A patch of greasy side chains bordered by positive charges poses two chemical problems at once: a binder has to cover the nonpolar surface while leaving the charges in contact with water or a suitable partner. The Clostridia protein FMM68_12145, of the UPF0102 family, offers such a site, here approached with an 82-residue helical minibinder. All structures and binding outcomes below are computed, not measured.

Target sequence: MDTKQIGEFGERAAGKYLADKGYRIIRYNFRLKMGEVDIIAQKDSCIVFVEVKTRKNNLFGEPSEYVNRNKQMRIRKAAACYTDIINNDVRFDVIEVFYEQRGAEMAVKKINHIENAF

Starting binder sequence: MSKEEIKKNAEKFFLIAWGFIAKLPKKKRKKLMKLAEKYYDGELNGTELLEKVEAELTPEEKEKFGKIKEFYSNFIKAVNAQ

Computed backbone of the complex, before any changes:
């Protein structure tokens, strides 16, 4: 599978994980000229903007170091365009999806959800 | 107001200003987004940002800008109350 297919697998797996945890998935791949967000979800009154990292191994990093400053800014800018943040609580999360591949199929090995990652 | 709350509100103000600027006509966006980035980087305070943005607005745009000014005013009042 190519990099795009791996990324799409990870995003769908993260979305399923969030839905199973009671989040409402609003949108995948919200893209603007100045920024983008992999998943926009809602839990209670909070709108959650999620960066998804899809990985084959168990290498871990710090949440803030894992999403560099430029990427964080792009996500924040997209969030500001998406919602009226005067009247909404917003949160920025990271979900790490660890997968294994068996032939043509991929399976989720582990999900690490980092709330308020940045 | 704690240091963490001050940081969160300052970031919220940035996002509010950014979202407003992003909805302006394209010809205004580049200059005003640079000003918002200067605020975010600490090179411009929020009062200065508001003044510079408002100077570029039509009367109709200024009506929508009032809520942003109110947010910042309330934020600064809360900071000064401590």
């Amino acid at each position: 599978m190519d990099t795009k297919q791996i990324g799409e697998f990870g995003e769908r797996a993260a979305g399923k994980y969030l839905a199973d945890k009671g989040y409402r998935i609003i949108r995948y791949n919200f893209r603007l000229k100045m920024g983008e967000v992999d998943i926009i979800a809602q839990k209670d009154s909070c709108i959650v903007f999620v960066e998804v990292k899809t990985r084959k191994n168990n290498l871990f990093g710090e949440p803030s170091e894992y999403v560099n400053r430029n990427k964080q800014m792009r996500i924040r800018k997209a969030a500001a365009c998406y919602t009226d943040i005067i009247n909404n609580d917003v949160r920025f999360d990271v979900i790490e999806v660890f997968y294994e591949q068996r032939g043509a199929e991929m399976a989720v090995k582990k999900i690490n959800h980092i709330e308020n990652a940045f | 107001m704690s240091k963490e709350e001050i940081k969160k509100n300052a970031e919220k103000f940035f996002l509010i200003a950014w979202g407003f600027i992003a909805k302006l006509p394209k010809k205004k966006r580049k200059k005003l987004m640079k000003l918002a980035e200067k605020y975010y980087d600490g090179e411009l305070n929020g009062t200065e940002l508001l003044e510079k943005v408002e100077a570029e607005l039509t009367p109709e745009e200024k009506e929508k800008f009032g809520k942003i000014k109110e947010f910042y005013s309330n934020f600064i009042k809360a900071v000064n109350a401590q």

Each variant is made from the working design, the best one so far, and compared with it.

How does binding shift, if at all, with arginine in place of the binder's Phe14, which rests against the target's Met73? It is predicted to shift sharply downward. No reliable bound arrangement emerges, probably because a charged group is a poor substitute for a ring beside methionine.

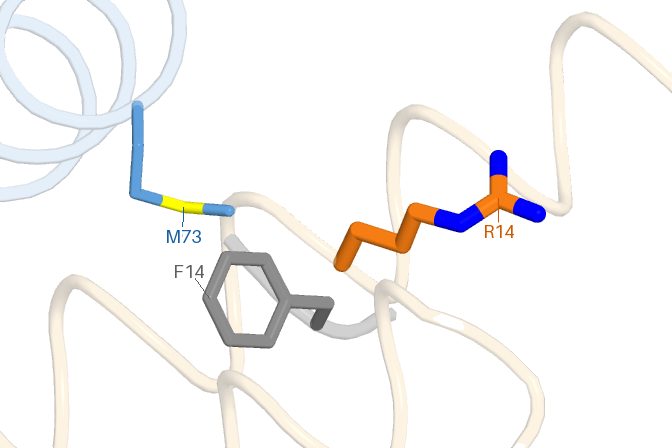
Arginine in place of Phe14 near the target's Met73, with the old side chain gray, the new one orange and the target's residues blue. These views use one predicted model apiece and draw its polar contacts as dashes; only those that persist from model to model count as bonds in the text.

What follows for target engagement from asparagine in place of Asp41, a residue of the binder's second helix with no lasting target contact? Probably no change, by the prediction. Asparagine finds no steady partner either, and aspartate stays.

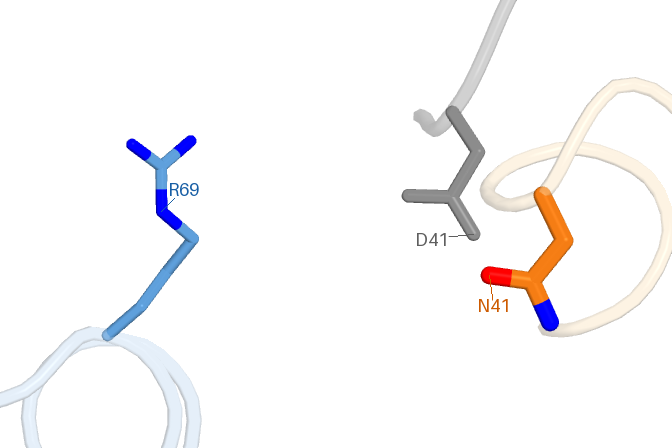
Asparagine in place of Asp41, with the target's Arg69.

The binder's Ile16 leans on Ile85 and Ile86 in a target loop. What would you expect aspartate in its place to do to binding strength? It is predicted to weaken it greatly. The complex becomes uncertain, plausibly because a carboxylate pressed against isoleucines gives up water and gets nothing back.

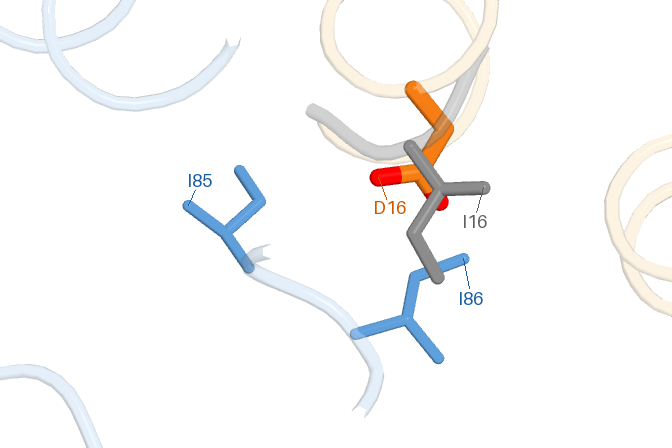
Aspartate in place of Ile16, with the target's Ile85 and Ile86.

Does tyrosine in place of the binder's Gly19, which just grazes the target's Ala80, give better affinity than the working design has? No, predicted affinity is far poorer. The binder has no convincing placement, suggesting too little room here for a ring.

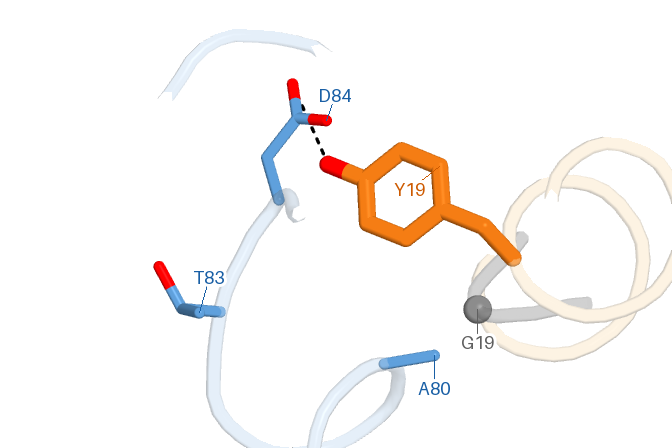
Tyrosine in place of Gly19, with the target's Ala80, Thr83 and Asp84.

Glu37, on the binder's second helix, forms a salt bridge with the target's Lys77. Which way does binding shift with tyrosine in its place? Steeply downward, in the prediction. No dependable complex results, and the likely cost is the charge pairing, which neutral tyrosine cannot supply.

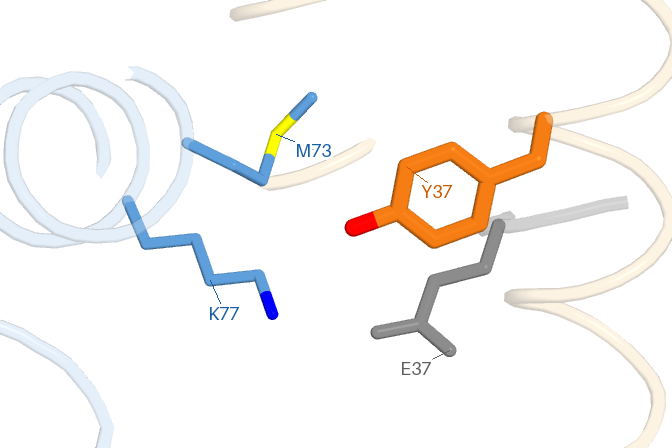
Tyrosine in place of Glu37, with the target's Met73 and Lys77.

Can you predict the consequence of lysine in place of Ala55, which sits clear of the target on the binder's third helix? Computed engagement is about the same. Lysine also stays out of reach, and the edit is not kept.

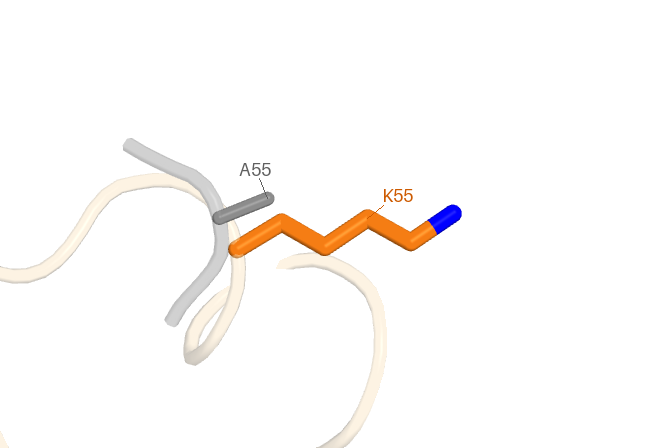
Lysine in place of Ala55, with no target residue near enough to draw.

The binder's Lys12 lies along the target's Ile85 and Ile86 and hydrogen-bonds to the backbone of Ile85. What might valine in its place do to the strength of binding? Weaken it severely, the prediction says. The bound position is no longer clear; short, branched valine cannot make that hydrogen bond and is also less suited to a helix, and either could matter.

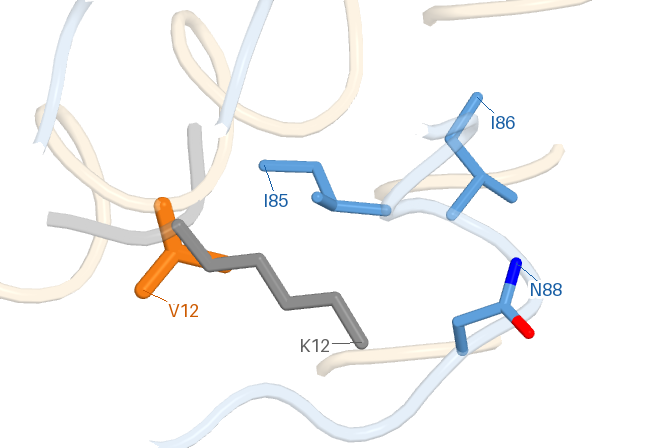
Valine in place of Lys12, laid onto the working design's pose beside the target's Ile85, Ile86 and Asn88.

Is affinity better with glycine in place of the binder's Leu15, which nestles among the target's Arg76, Ala80 and Ile85? No, modelled affinity is much poorer. No trustworthy arrangement remains, presumably because glycine leaves a hole in the interface and loosens the helix.

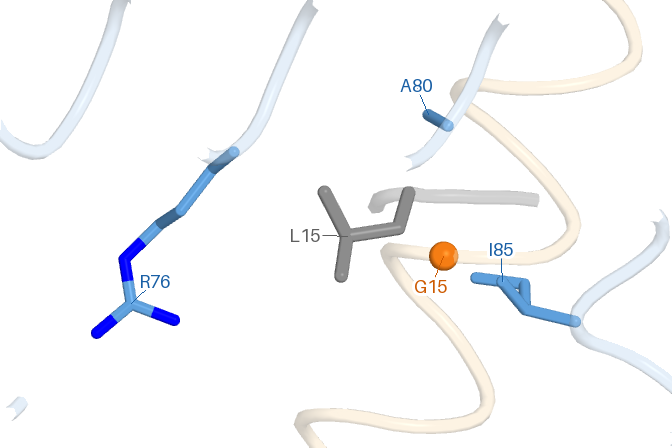
Glycine in place of Leu15, laid onto the working design's pose beside the target's Arg76, Ala80 and Ile85.

How does binding move with leucine in place of Gly19, the binder residue that skims the target's Ala80? It is predicted to move downward, though less than with tyrosine. Placement is again uncertain, and both results fit a close approach that leaves little space for bulk.

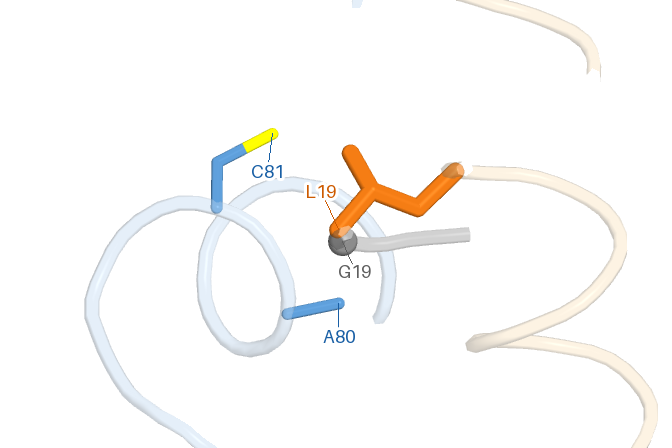
Leucine in place of Gly19, with the target's Ala80 and Cys81.

What happens to engagement with leucine in place of the binder's Lys12, which touches the target's Ile85 and Ile86 and bonds to the loop backbone? Expected engagement is far weaker, with no settled complex. Leucine suits helices and is amply greasy, so the loss it shares with valine points to lysine's reach and its charged, hydrogen-bonding tip.

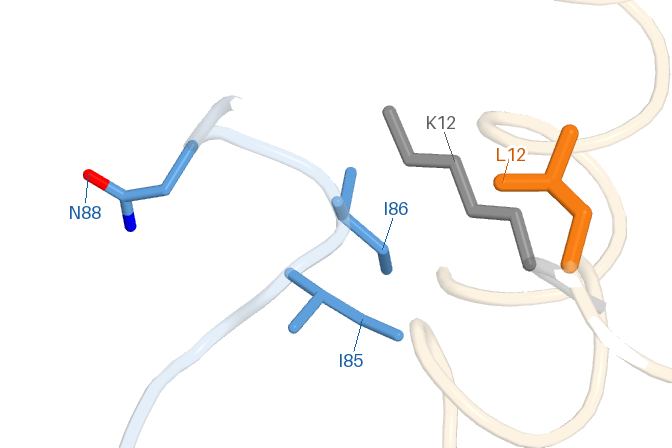
Leucine in place of Lys12, laid onto the working design's pose beside the target's Ile85, Ile86 and Asn88.

What would you expect from glutamine in place of the binder's Leu15, amid the target's Arg76, Ala80 and Ile85? Predicted binding weakens greatly, and the new contacts cannot be assigned with confidence. Glutamine has roughly leucine's bulk, so this spot seems to need nonpolar character as well as filling.

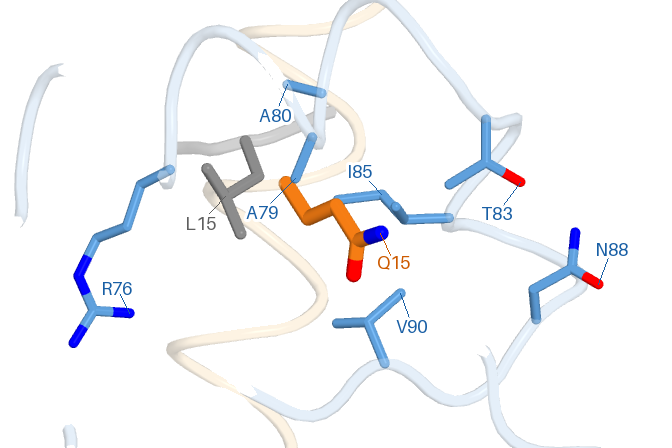
Glutamine in place of Leu15, with target residues including Arg76, Ala80, Ile85 and Val90.

The binder's Trp18 presses against the target's Met34, Lys77 and Ala80. Does glutamine in its place improve affinity? No, computed affinity is poorer. Glutamine only brushes the target's Met73, Arg76, Lys77 and Ala80. Elsewhere the binder's Phe14, Ala22 and Glu37 gain contact with the target's Arg76, Met34 and Met73 respectively, but apparently this does not repay the loss of the aromatic face.

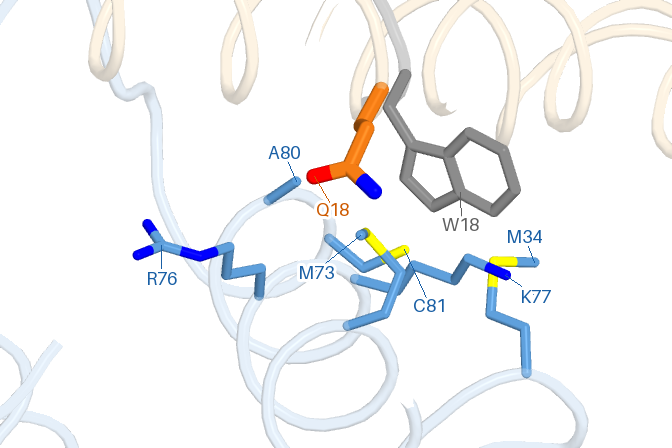
Glutamine in place of Trp18, with the target's Met34, Met73, Arg76, Lys77, Ala80 and Cys81.

How does binding shift with phenylalanine in place of the same Trp18, set against the target's Met34, Lys77 and Ala80? It is predicted to shift strongly upward, and this variant becomes the working design. Phe18 keeps Lys77 and Ala80 but drops Met34. The binder's Glu37 now also lies against the target's Lys77, and its Asp41 forms a salt bridge with the target's Arg69, while its Ile16 leaves the target's Ile85. A smaller ring may preserve the nonpolar contact that glutamine lacks while letting the second helix settle closer.

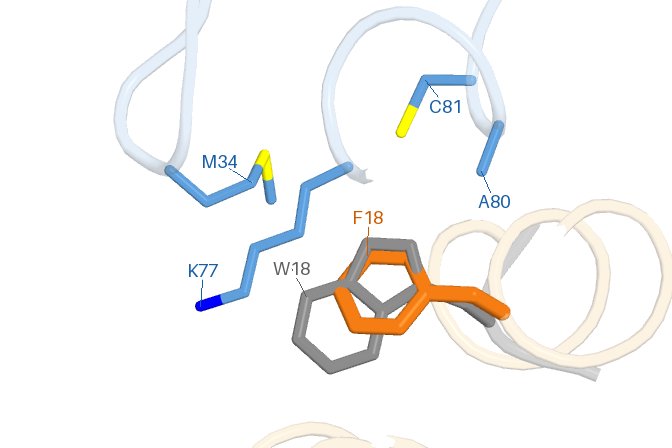
Phenylalanine in place of Trp18, with the target's Met34, Lys77, Ala80 and Cys81.

In this working design, the binder's Tyr40 touches the target's Met73 and Arg76 and hydrogen-bonds to that arginine. What does phenylalanine in its place mean for engagement? Predicted engagement is stronger, and the edit is carried forward alongside Phe18. The ring keeps both neighbours without the hydrogen bond. Perhaps that bond does not repay the cost of taking the hydroxyl out of water, though the contacts alone do not explain the gain.

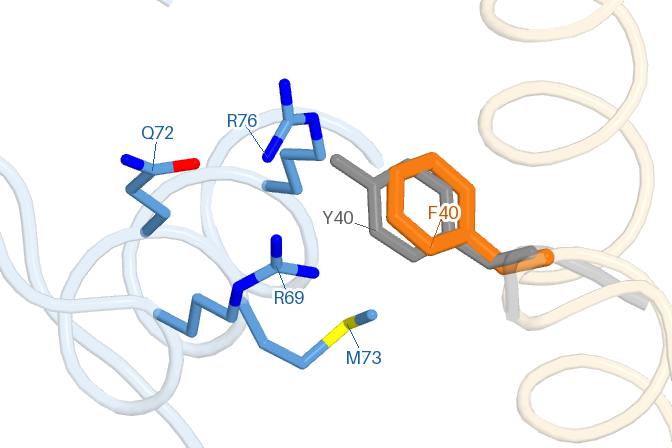
Phenylalanine in place of Tyr40, with the target's Arg69, Gln72, Met73 and Arg76.

What, if anything, should asparagine in place of Thr58, a binder loop residue away from the target, do to binding strength? Probably nothing, according to the prediction. Asparagine is likewise out of contact, and the working design stands.

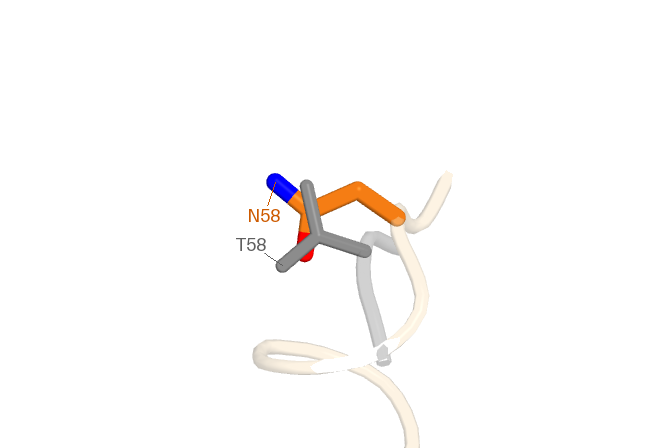
Asparagine in place of Thr58, with no target residue near enough to draw.

The binder's Leu15 now meets the target's Phe92 as well as Arg76, Ala80 and Ile85. Does phenylalanine in its place give better affinity? No, predicted affinity is far poorer. The ring keeps those partners and adds the target's Val90, while the binder's Lys12, Phe18 and Glu37 pick up the target's Ile85, Cys81 and Met73 respectively. However, Lys12 loses a hydrogen bond to the backbone of the target's Asn88, and the binder's Phe14 comes off Met73. The larger side chain probably nudges the helix out of its preferred fit.

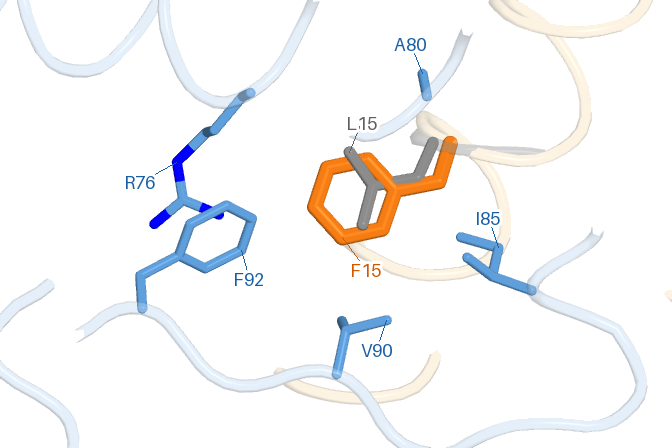
Phenylalanine in place of Leu15, with the target's Arg76, Ala80, Ile85, Val90 and Phe92.

Does binding shift with lysine in place of Asn45, a binder loop residue without a steady target partner? It shows no real shift in the prediction. Lysine gains no partner either, and the edit is left behind.

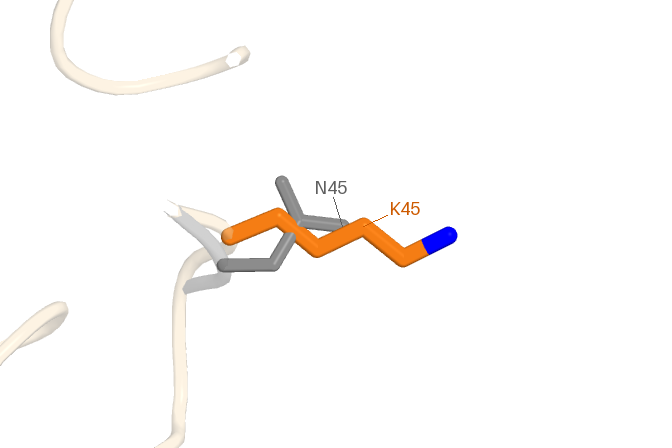
Lysine in place of Asn45, with no target residue near enough to draw.

The best design overall carries phenylalanine in place of both Trp18 and Tyr40, and is predicted to bind far better than the start. In its confidently modelled interface, Phe18 again reaches the target's Met34, while the salt bridge from the binder's Asp41 does not appear.

Final binder sequence: MSKEEIKKNAEKFFLIAFGFIAKLPKKKRKKLMKLAEKYFDGELNGTELLEKVEAELTPEEKEKFGKIKEFYSNFIKAVNAQ

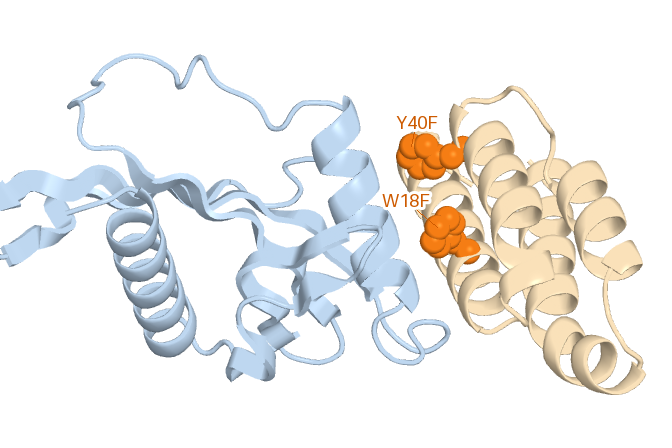
The whole final complex, with the target pale blue, the binder pale orange and the edited side chains Phe18 and Phe40 as orange spheres.

For this target, the predictions favor a closely fitted nonpolar face on the binder's first helix: Phe14 on the target's Met73, Leu15 among its Arg76, Ala80, Ile85 and Phe92, Ile16 on its Ile86, and Phe18 against its Met34, Lys77 and Ala80. Size matters, with leucine preferred to phenylalanine at binder position 15, phenylalanine to tryptophan at 18, and glycine to bulky residues at 19. On the second helix they favor a ring without a hydroxyl at 40, against the target's Met73 and Arg76.

Around that face, they favor the binder's long Lys12 reaching the target's loop backbone at Ile86 and Asn88, and its acidic Glu37 pairing with the target's Lys77. The binder's Glu11 also pairs with the target's Arg76, though no variant tests it. The predictions disfavor charged or amide side chains within the nonpolar face, hollowing or overfilling position 15, and trading the charges at 12 and 37 for greasy or aromatic groups, while the edits away from the interface make little difference.